# Edits to a minibinder against an Effusibacillus DUF1450 domain-containing protein

Target, the DUF1450 domain-containing protein (possibly a single domain of it): MAIRIEVCQTNLAKHASTAKVFDRLQSEFPNMEFNIEYIEMKCGGICGICKNTPYALVSKKFITGISADNFYENLKKYLLGLLAENPVPR

Starting design, an 87-residue minibinder: SSSSYANLSKEEKLEIIGDMAEQFHDNIKEAIKKGELGEEYKKVVDDLKELIKYVRKGEWSKEVKKLAKKVEKELKDIGVDVEIEAS

Folding the sequences together gives this model.
């Protein structure tokens, strides 16, 4: 089963260090299939979030962080939580 | 056409704010525990916890707006520049 990750291209362009986050994620979870969608989102009423912090939607969960490192940690923590609930067969 | 984020309802905005606040709460709390942030920033952790409580109930009252502005200022002091708005 693929994990759907939605990434705003505008947010990614503003936070270029976050591109490496998805490479790290795939390396640390090689048995997990990711469907990463790069879409253009307009951050109307949430402009402050889009403007100044990295974010992504993971299955509908809004994931962000106070830094790129914290963003990665929050992504990983959420994914480990999903694995504990729905373990991937070997 | 506009993205789904351009037309977010108040309830959807509060859900995003709650998700963000929970993650910031955990990140800052851990940073204080590790000694990466000073203990003077425990106030931010407490205020984030209170903000989460209200936004998860779906509340965006005058009092909650004041708390959000306080949290914005506290977060800015640690280098996290966000606007917390659901209107």
């Amino acid at each position: 089963m693929a994990i759907r990750i939605e990434v705003c291209q505008t947010n990614l362009a503003k936070h270029a260090s976050t591109a490496k986050v998805f490479d790290r994620l795939q390396s640390e979870f090689p048995n997990m299939e990711f469907n990463i969608e790069y879409i253009e989102m307009k951050c109307g009423g949430i402009c402050g979030i889009c403007k100044n912090t990295p974010y992504a939607l993971v299955s509908k969960k809004f994931i962000t962080g106070i830094s790129a490192d914290n963003f990665y940690e929050n992504l990983k923590k959420y994914l480990l939580g999903l694995l504990a609930e729905n373990p991937v067969p070997r | 056409s506009s993205s789904s984020y351009a037309n977010l309802s108040k309830e959807e905005k509060l859900e995003i704010i709650g998700d963000m606040a929970e993650q910031f709460h955990d990140n800052i709390k851990e940073a204080i525990k590790k000694g990466e942030l000073g203990e003077e920033y425990k106030k931010v952790v407490d205020d984030l916890k209170e903000l989460i409580k209200y936004v998860r109930k779906g509340e965006w009252s005058k009092e909650v707006k004041k708390l959000a502005k306080k949290v914005e200022k506290e977060l800015k002091d640690i280098g996290v520049d966000v606007e917390i708005e659901a209107s």

The site combined a helical target segment around Ile46 and Ile49 with a strand and loop running from Lys61 to Ile66. The binder's first helix lay along this surface, with its acidic residues paired to target Lys61 and Lys77. The binder's N-terminal loop reached target Met41 and Leu57, and its C-terminal loop reached target Gly48, Asn52 and Ile66.

All structures and binding outcomes described here were computed, not measured. Each trial was compared with the working design, the best one up to that point.

## Trial 1: Ala6→Arg

Ala6→Arg scored below the working design. In the binder's N-terminal loop, alanine had only grazed target Lys42 and Gly44, and the variant had no reliable binding pose. A long, positive side chain may have been unwelcome beside the lysine.

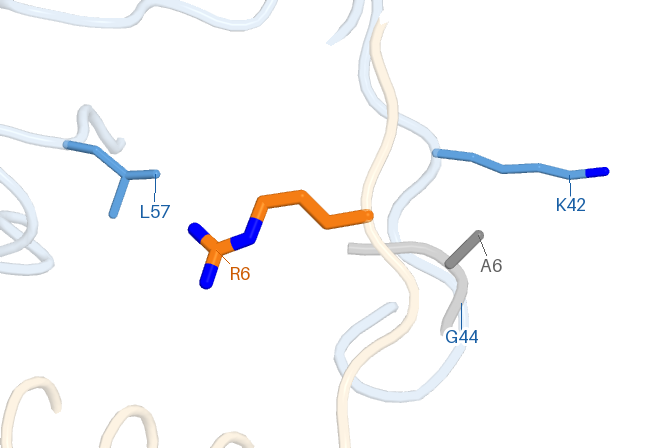
Ala6→Arg laid onto the earlier pose near target Lys42, Gly44 and Leu57, with the old side chain gray, the new one orange and target residues blue. These views use one predicted model apiece and draw its polar contacts as dashes; a bond that most other predictions lack is treated as absent in the text.

## Trial 2: Ile28→Thr

Ile28→Thr scored far below the working design and could not be placed confidently. This first-helix isoleucine had made only marginal contact with target Ile66, too little to explain the drop. It may have mattered more to the binder's own packing.

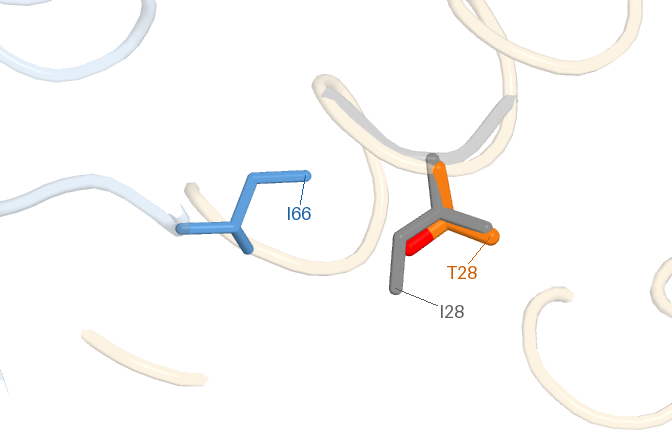
Ile28→Thr laid onto the earlier pose beside target Ile66.

## Trial 3: Phe24→Ser

With Phe24→Ser, the design scored far below the working design. The ring had extended from the first helix across target Thr64, Gly65 and Ile66. Serine was probably too small to cover that surface, and no dependable pose emerged.

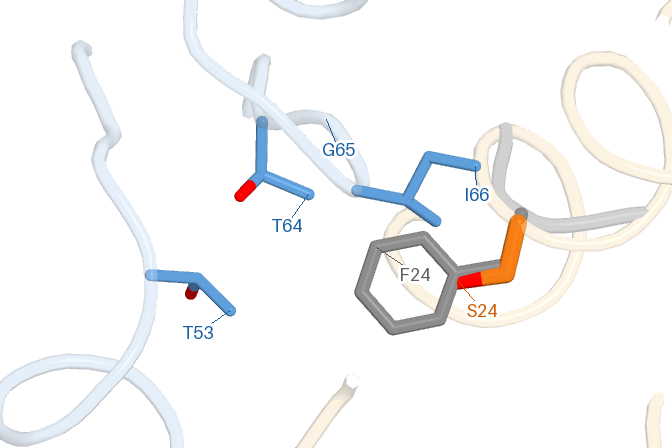
Phe24→Ser laid onto the earlier pose near target Thr53, Thr64, Gly65 and Ile66.

## Trial 4: Phe24→Asn

Phe24→Asn also scored far below the working design, leaving the pose uncertain. Although larger than serine, asparagine offered a polar amide, presumably a poor substitute for a ring lying over target Gly65 and Ile66.

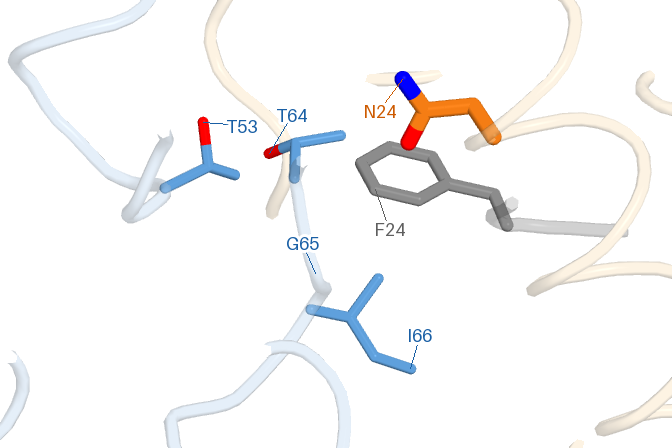
Phe24→Asn with target Thr53, Thr64, Gly65 and Ile66.

## Trial 5: Ile16→Leu

The Ile16→Leu variant scored far below the working design. Isoleucine in the first helix had rested against target Ile46 and Phe62, whereas the variant lacked a credible pose. Leucine is equally large and similarly hydrophobic but branches farther from the backbone, which suggested that shape mattered here.

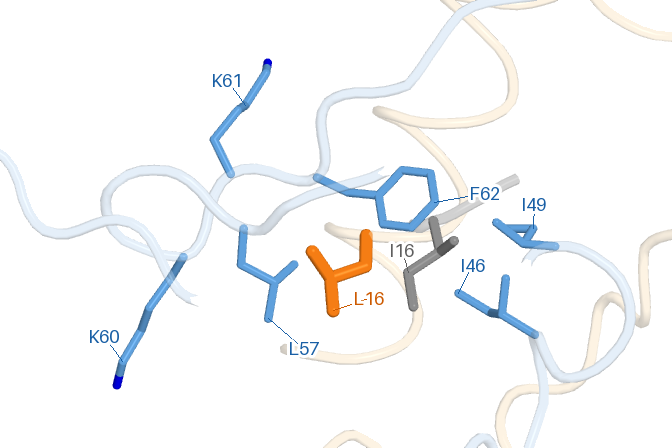
Ile16→Leu among target Ile46, Ile49, Leu57, Lys60, Lys61 and Phe62.

## Trial 6: Val80→Met

Val80→Met left the design scoring far below the working design. Valine in the C-terminal loop had packed against target Ile66. The longer, more flexible methionine may have crowded that contact, although the variant's pose was too uncertain to tell.

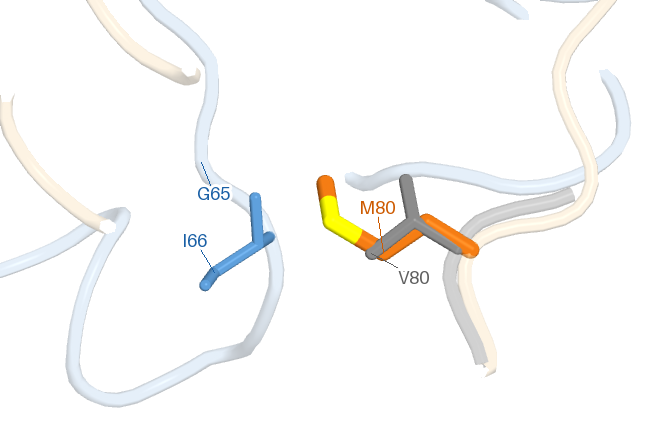
Val80→Met laid onto the earlier pose near target Gly65 and Ile66.

## Trial 7: Met20→Leu

Met20→Leu scored far below the working design and yielded no trustworthy complex. Methionine had reached from the first helix to target Ile49 and Thr64. Its unbranched chain could plausibly follow a space that the shorter, forked leucine could not.

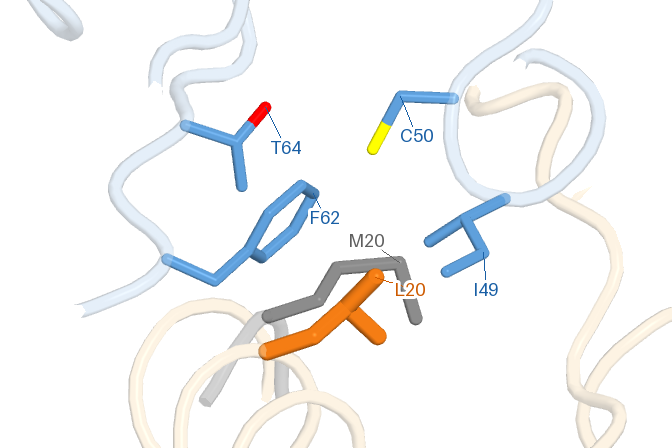
Met20→Leu with target Ile49, Cys50, Phe62 and Thr64.

## Trial 8: Lys13→Leu

The design carrying Lys13→Leu scored below the working design. The first-helix lysine had scarcely brushed target Gly45, and the variant's placement was unresolved, so the contacts gave no explanation.

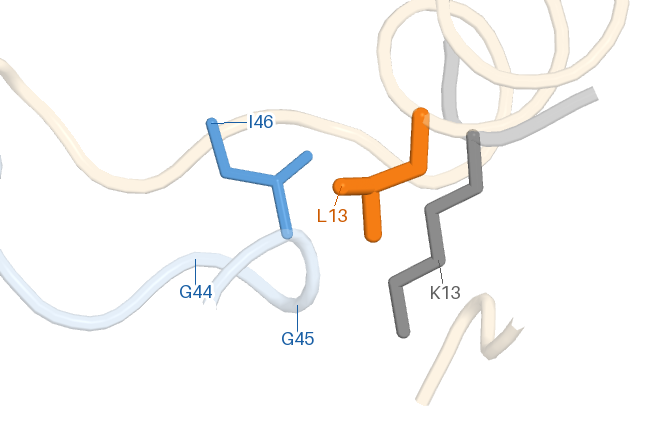
Lys13→Leu near target Gly44, Gly45 and Ile46.

## Trial 9: Phe24→Trp

Phe24→Trp scored far below the working design, again without a reliable pose. Aromatic character alone was apparently insufficient. The double ring may have been too bulky for the space phenylalanine occupied over target Thr64, Gly65 and Ile66.

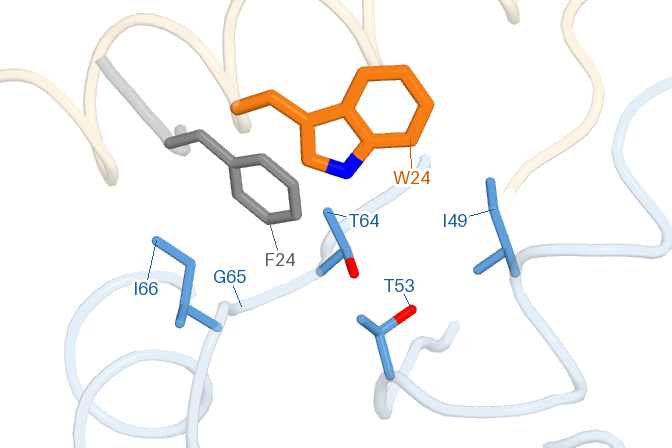
Phe24→Trp with target Ile49, Thr53, Thr64, Gly65 and Ile66.

## Trial 10: Ser3→Tyr

With Ser3→Tyr, the design scored below the working design. This N-terminal serine had touched target Met41 and hydrogen-bonded to the backbone of target Lys42. A large ring might have disrupted that close approach, but the variant gave no firm pose to check.

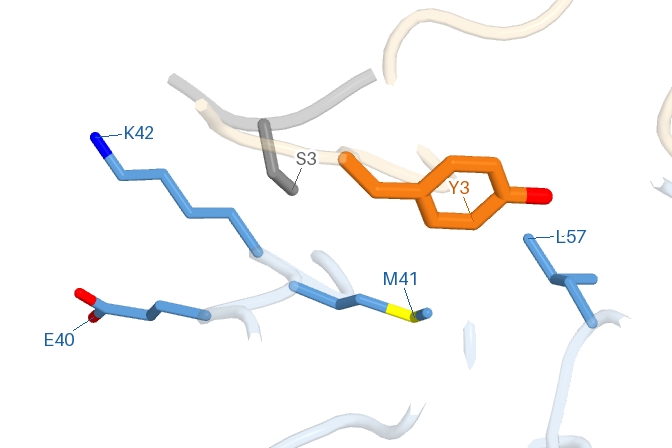
Ser3→Tyr near target Glu40, Met41, Lys42 and Leu57.

## Trial 11: Leu8→Asn

Leu8→Asn scored above the working design and was carried forward. Leucine in the N-terminal loop had packed on target Ile46, while asparagine lay against target Gly44. A small polar side chain may have better suited the exposed backbone of this glycine-rich stretch.

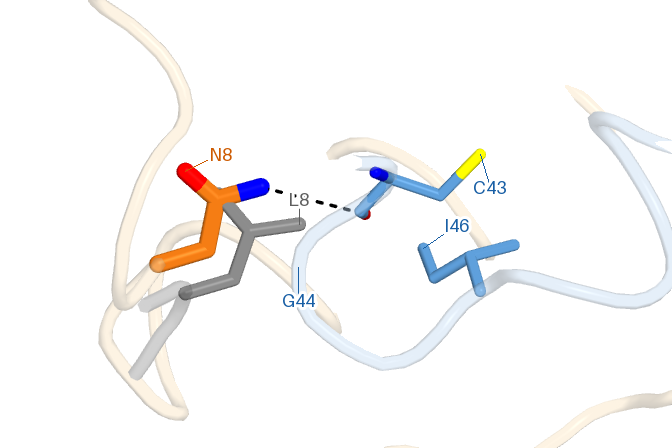
Leu8→Asn with target Cys43, Gly44 and Ile46.

## Trial 12: Ser2→Ala

Ser2→Ala scored below the working design, which retained Asn8. Neither side chain made lasting contact with the target from the tip of the chain, so the interface did not account for the difference.

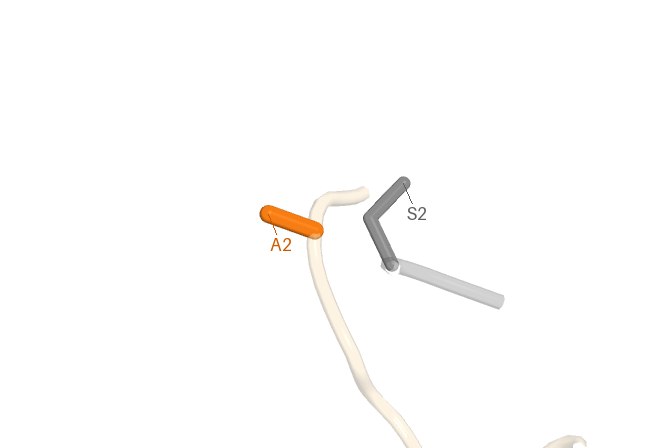
Ser2→Ala, with no target residue close enough to draw.

## Trial 13: Asn27→Tyr

The Asn27→Tyr variant scored above the working design and replaced it. Both side chains packed from the first helix onto target Ile66 and Asn70, but tyrosine gave up the hydrogen bond to target Asn74. Binder Asp26 regained the salt bridge to target Lys77 seen in the starting design. That pairing and the ring's broader surface may have outweighed the lost bond.

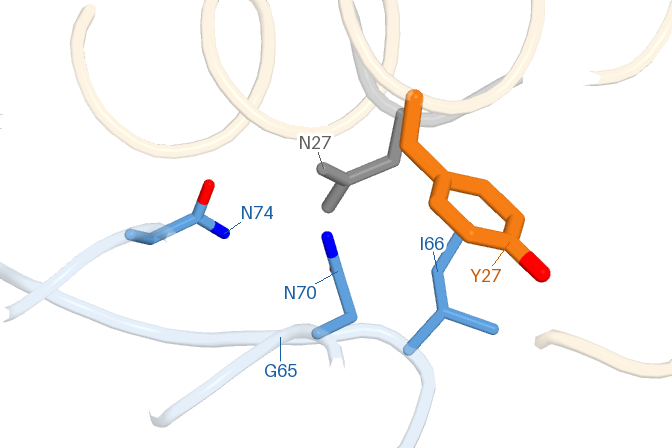
Asn27→Tyr with target Gly65, Ile66, Asn70 and Asn74.

## Trial 14: Ala6→His

Ala6→His scored about level with the working design and was not kept. Alanine by now packed on target Lys42, as did histidine. Binder Asn8 gained packing on target Gly44 and hydrogen bonds to the backbone of target Cys43 and Gly44, without a net predicted benefit. Histidine, largely uncharged, may have been easier than arginine to accommodate beside the lysine.

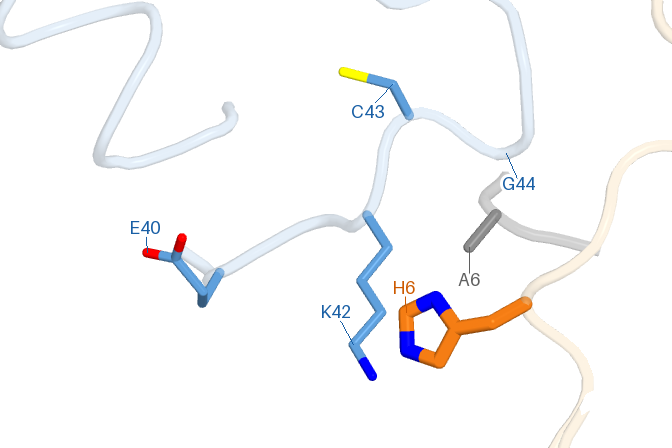
Ala6→His near target Glu40, Lys42, Cys43 and Gly44.

## Trial 15: Phe24→His

Phe24→His scored on a par with the working design, so phenylalanine stayed. Histidine still touched target Ile66 but no longer Thr64 or Gly65. Binder Met20 also lost contact with target Ile49, and binder Glu83 with target Gly48. A single flat ring may have been the main requirement, although serine, asparagine and tryptophan had been tried before Asn8 and Tyr27 were in place.

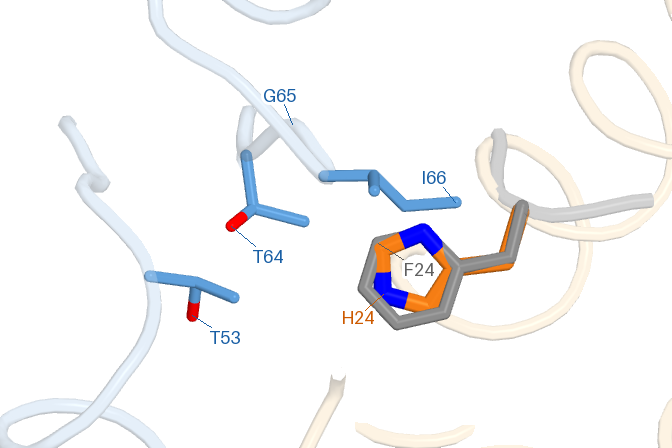
Phe24→His with target Thr53, Thr64, Gly65 and Ile66.

## Trial 16: Asp19→Ser

With Asp19→Ser, the design scored much the same as the working design, and the edit was dropped. The first-helix aspartate had packed on target Lys61 and Phe62, forming a salt bridge with the former and a hydrogen bond to the latter's backbone. Serine kept the packing on Phe62 and hydrogen-bonded to Lys61. Binder Glu15 formed a new salt bridge to that lysine, perhaps compensating, and binder Lys13 settled against target Gly45.

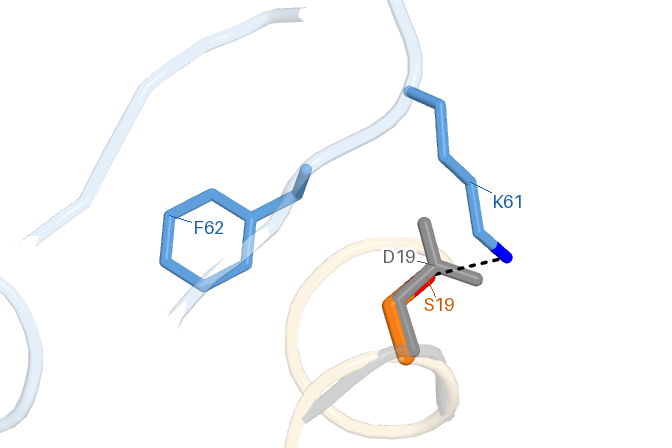
Asp19→Ser with target Lys61 and Phe62.

## Trial 17: Ile16→Thr

Ile16→Thr scored above the working design and was adopted. Threonine kept the contacts with target Ile46 and Phe62 and added target Ile49. Unlike leucine, it shares isoleucine's branching next to the backbone, and its smaller size may have allowed a closer fit.

The surrounding contacts shifted too. Binder Met20 moved from target Ile49 and Thr64 to Cys50, and binder Val82 left target Ile49. Binder Asn8 met target Gly45, and the backbone of binder Gly79 hydrogen-bonded to target Asn52.

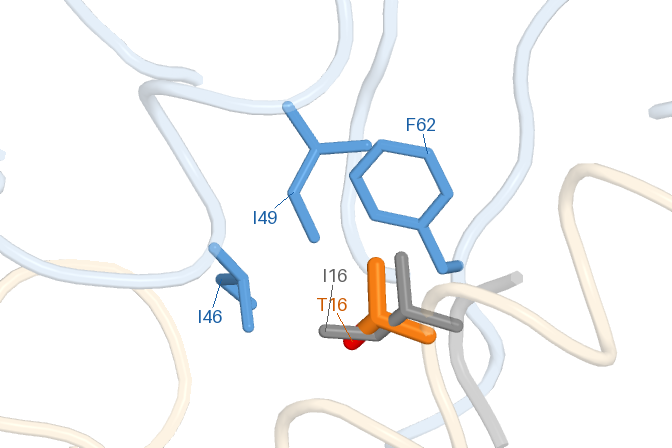
Ile16→Thr with target Ile46, Ile49 and Phe62.

## Trial 18: Tyr5→Phe

Tyr5→Phe scored above the working design and joined the retained edits. By this stage, the tyrosine in the N-terminal loop packed only on target Ile39. Phenylalanine instead entered a largely hydrophobic pocket formed by target Glu6, Val7, Cys8, Met41, Ile46, Cys47, Tyr55, Ala56 and Leu57. Its backbone hydrogen-bonded to that of target Ile46, and binder Ser4 gained a hydrogen bond to target Glu6. Removing the hydroxyl probably let the ring sink in without burying an unpaired polar group.

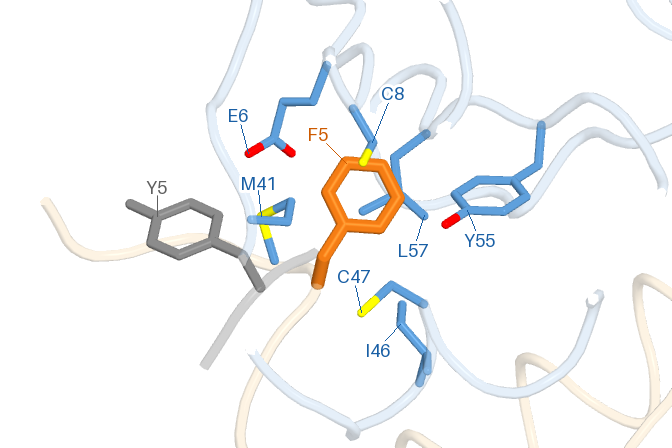
Tyr5→Phe among target Glu6, Cys8, Met41, Ile46, Cys47, Tyr55 and Leu57.

## Trial 19: Glu83→Tyr

Glu83→Tyr scored far below the working design and was discarded. Glutamate in the C-terminal loop had packed on target Lys51, formed a salt bridge with it and shared a backbone hydrogen bond with target Ile49. Tyrosine made only a backbone hydrogen bond to target Cys47.

Binder Asn8 also lost its hydrogen bond to the backbone of target Ile46, while binder Thr16 and Met20 lost their packing on target Ile49 and Cys50, respectively. Replacing the charge with a bulky ring seemed to have shifted the loop and loosened the neighboring interface.

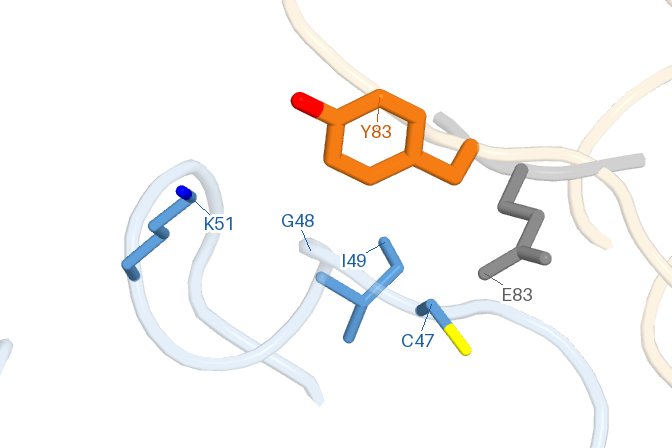
Glu83→Tyr with target Cys47, Gly48, Ile49 and Lys51.

## The final design

The best design carried Tyr5→Phe + Leu8→Asn + Ile16→Thr + Asn27→Tyr. It scored far above the starting design, and its interface was predicted with confidence.

Final sequence: SSSSFANNSKEEKLETIGDMAEQFHDYIKEAIKKGELGEEYKKVVDDLKELIKYVRKGEWSKEVKKLAKKVEKELKDIGVDVEIEAS

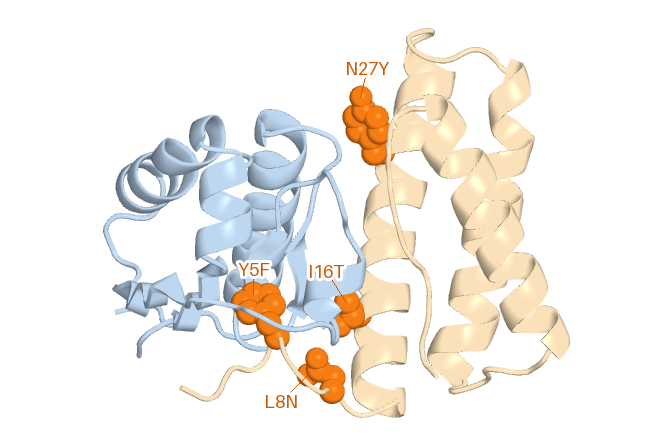
The whole final complex, with the target pale blue, the binder pale orange and side chains that differ from the start as orange spheres.

## What the predictions favor for this target

The predictions favored a helix with closely fitted side chains along the target surface from Ile46 to Ile66. Binder position 16 suited a side chain branched next to the backbone, preferably threonine, and position 20 suited flexible methionine. Position 24 needed a single ring, phenylalanine or histidine, and tyrosine at position 27 extended the packing over target Ile66 and Asn70. Binder Gln23, never edited, hydrogen-bonded to the target backbone at Phe62 and Thr64.

The loops anchored either side. At the N-terminus, the models favored phenylalanine at position 5 in the pocket around target Met41 and Leu57, with asparagine at position 8 beside the target backbone. At the C-terminus, they favored compact Val80 against target Ile66 and acidic Glu83 against target Lys51. Binder Asp19 and Glu22 paired with target Lys61, and Asp26 with target Lys77, although Asp19 could give way to serine.

The predictions argued against leucine at binder positions 16 and 20, against small polar residues or tryptophan at 24, and against bulkier replacements at 3, 80 and 83. They also disfavored arginine at 6 and the edits tried at 2, 13 and 28, even though those positions had little or no contact with the target.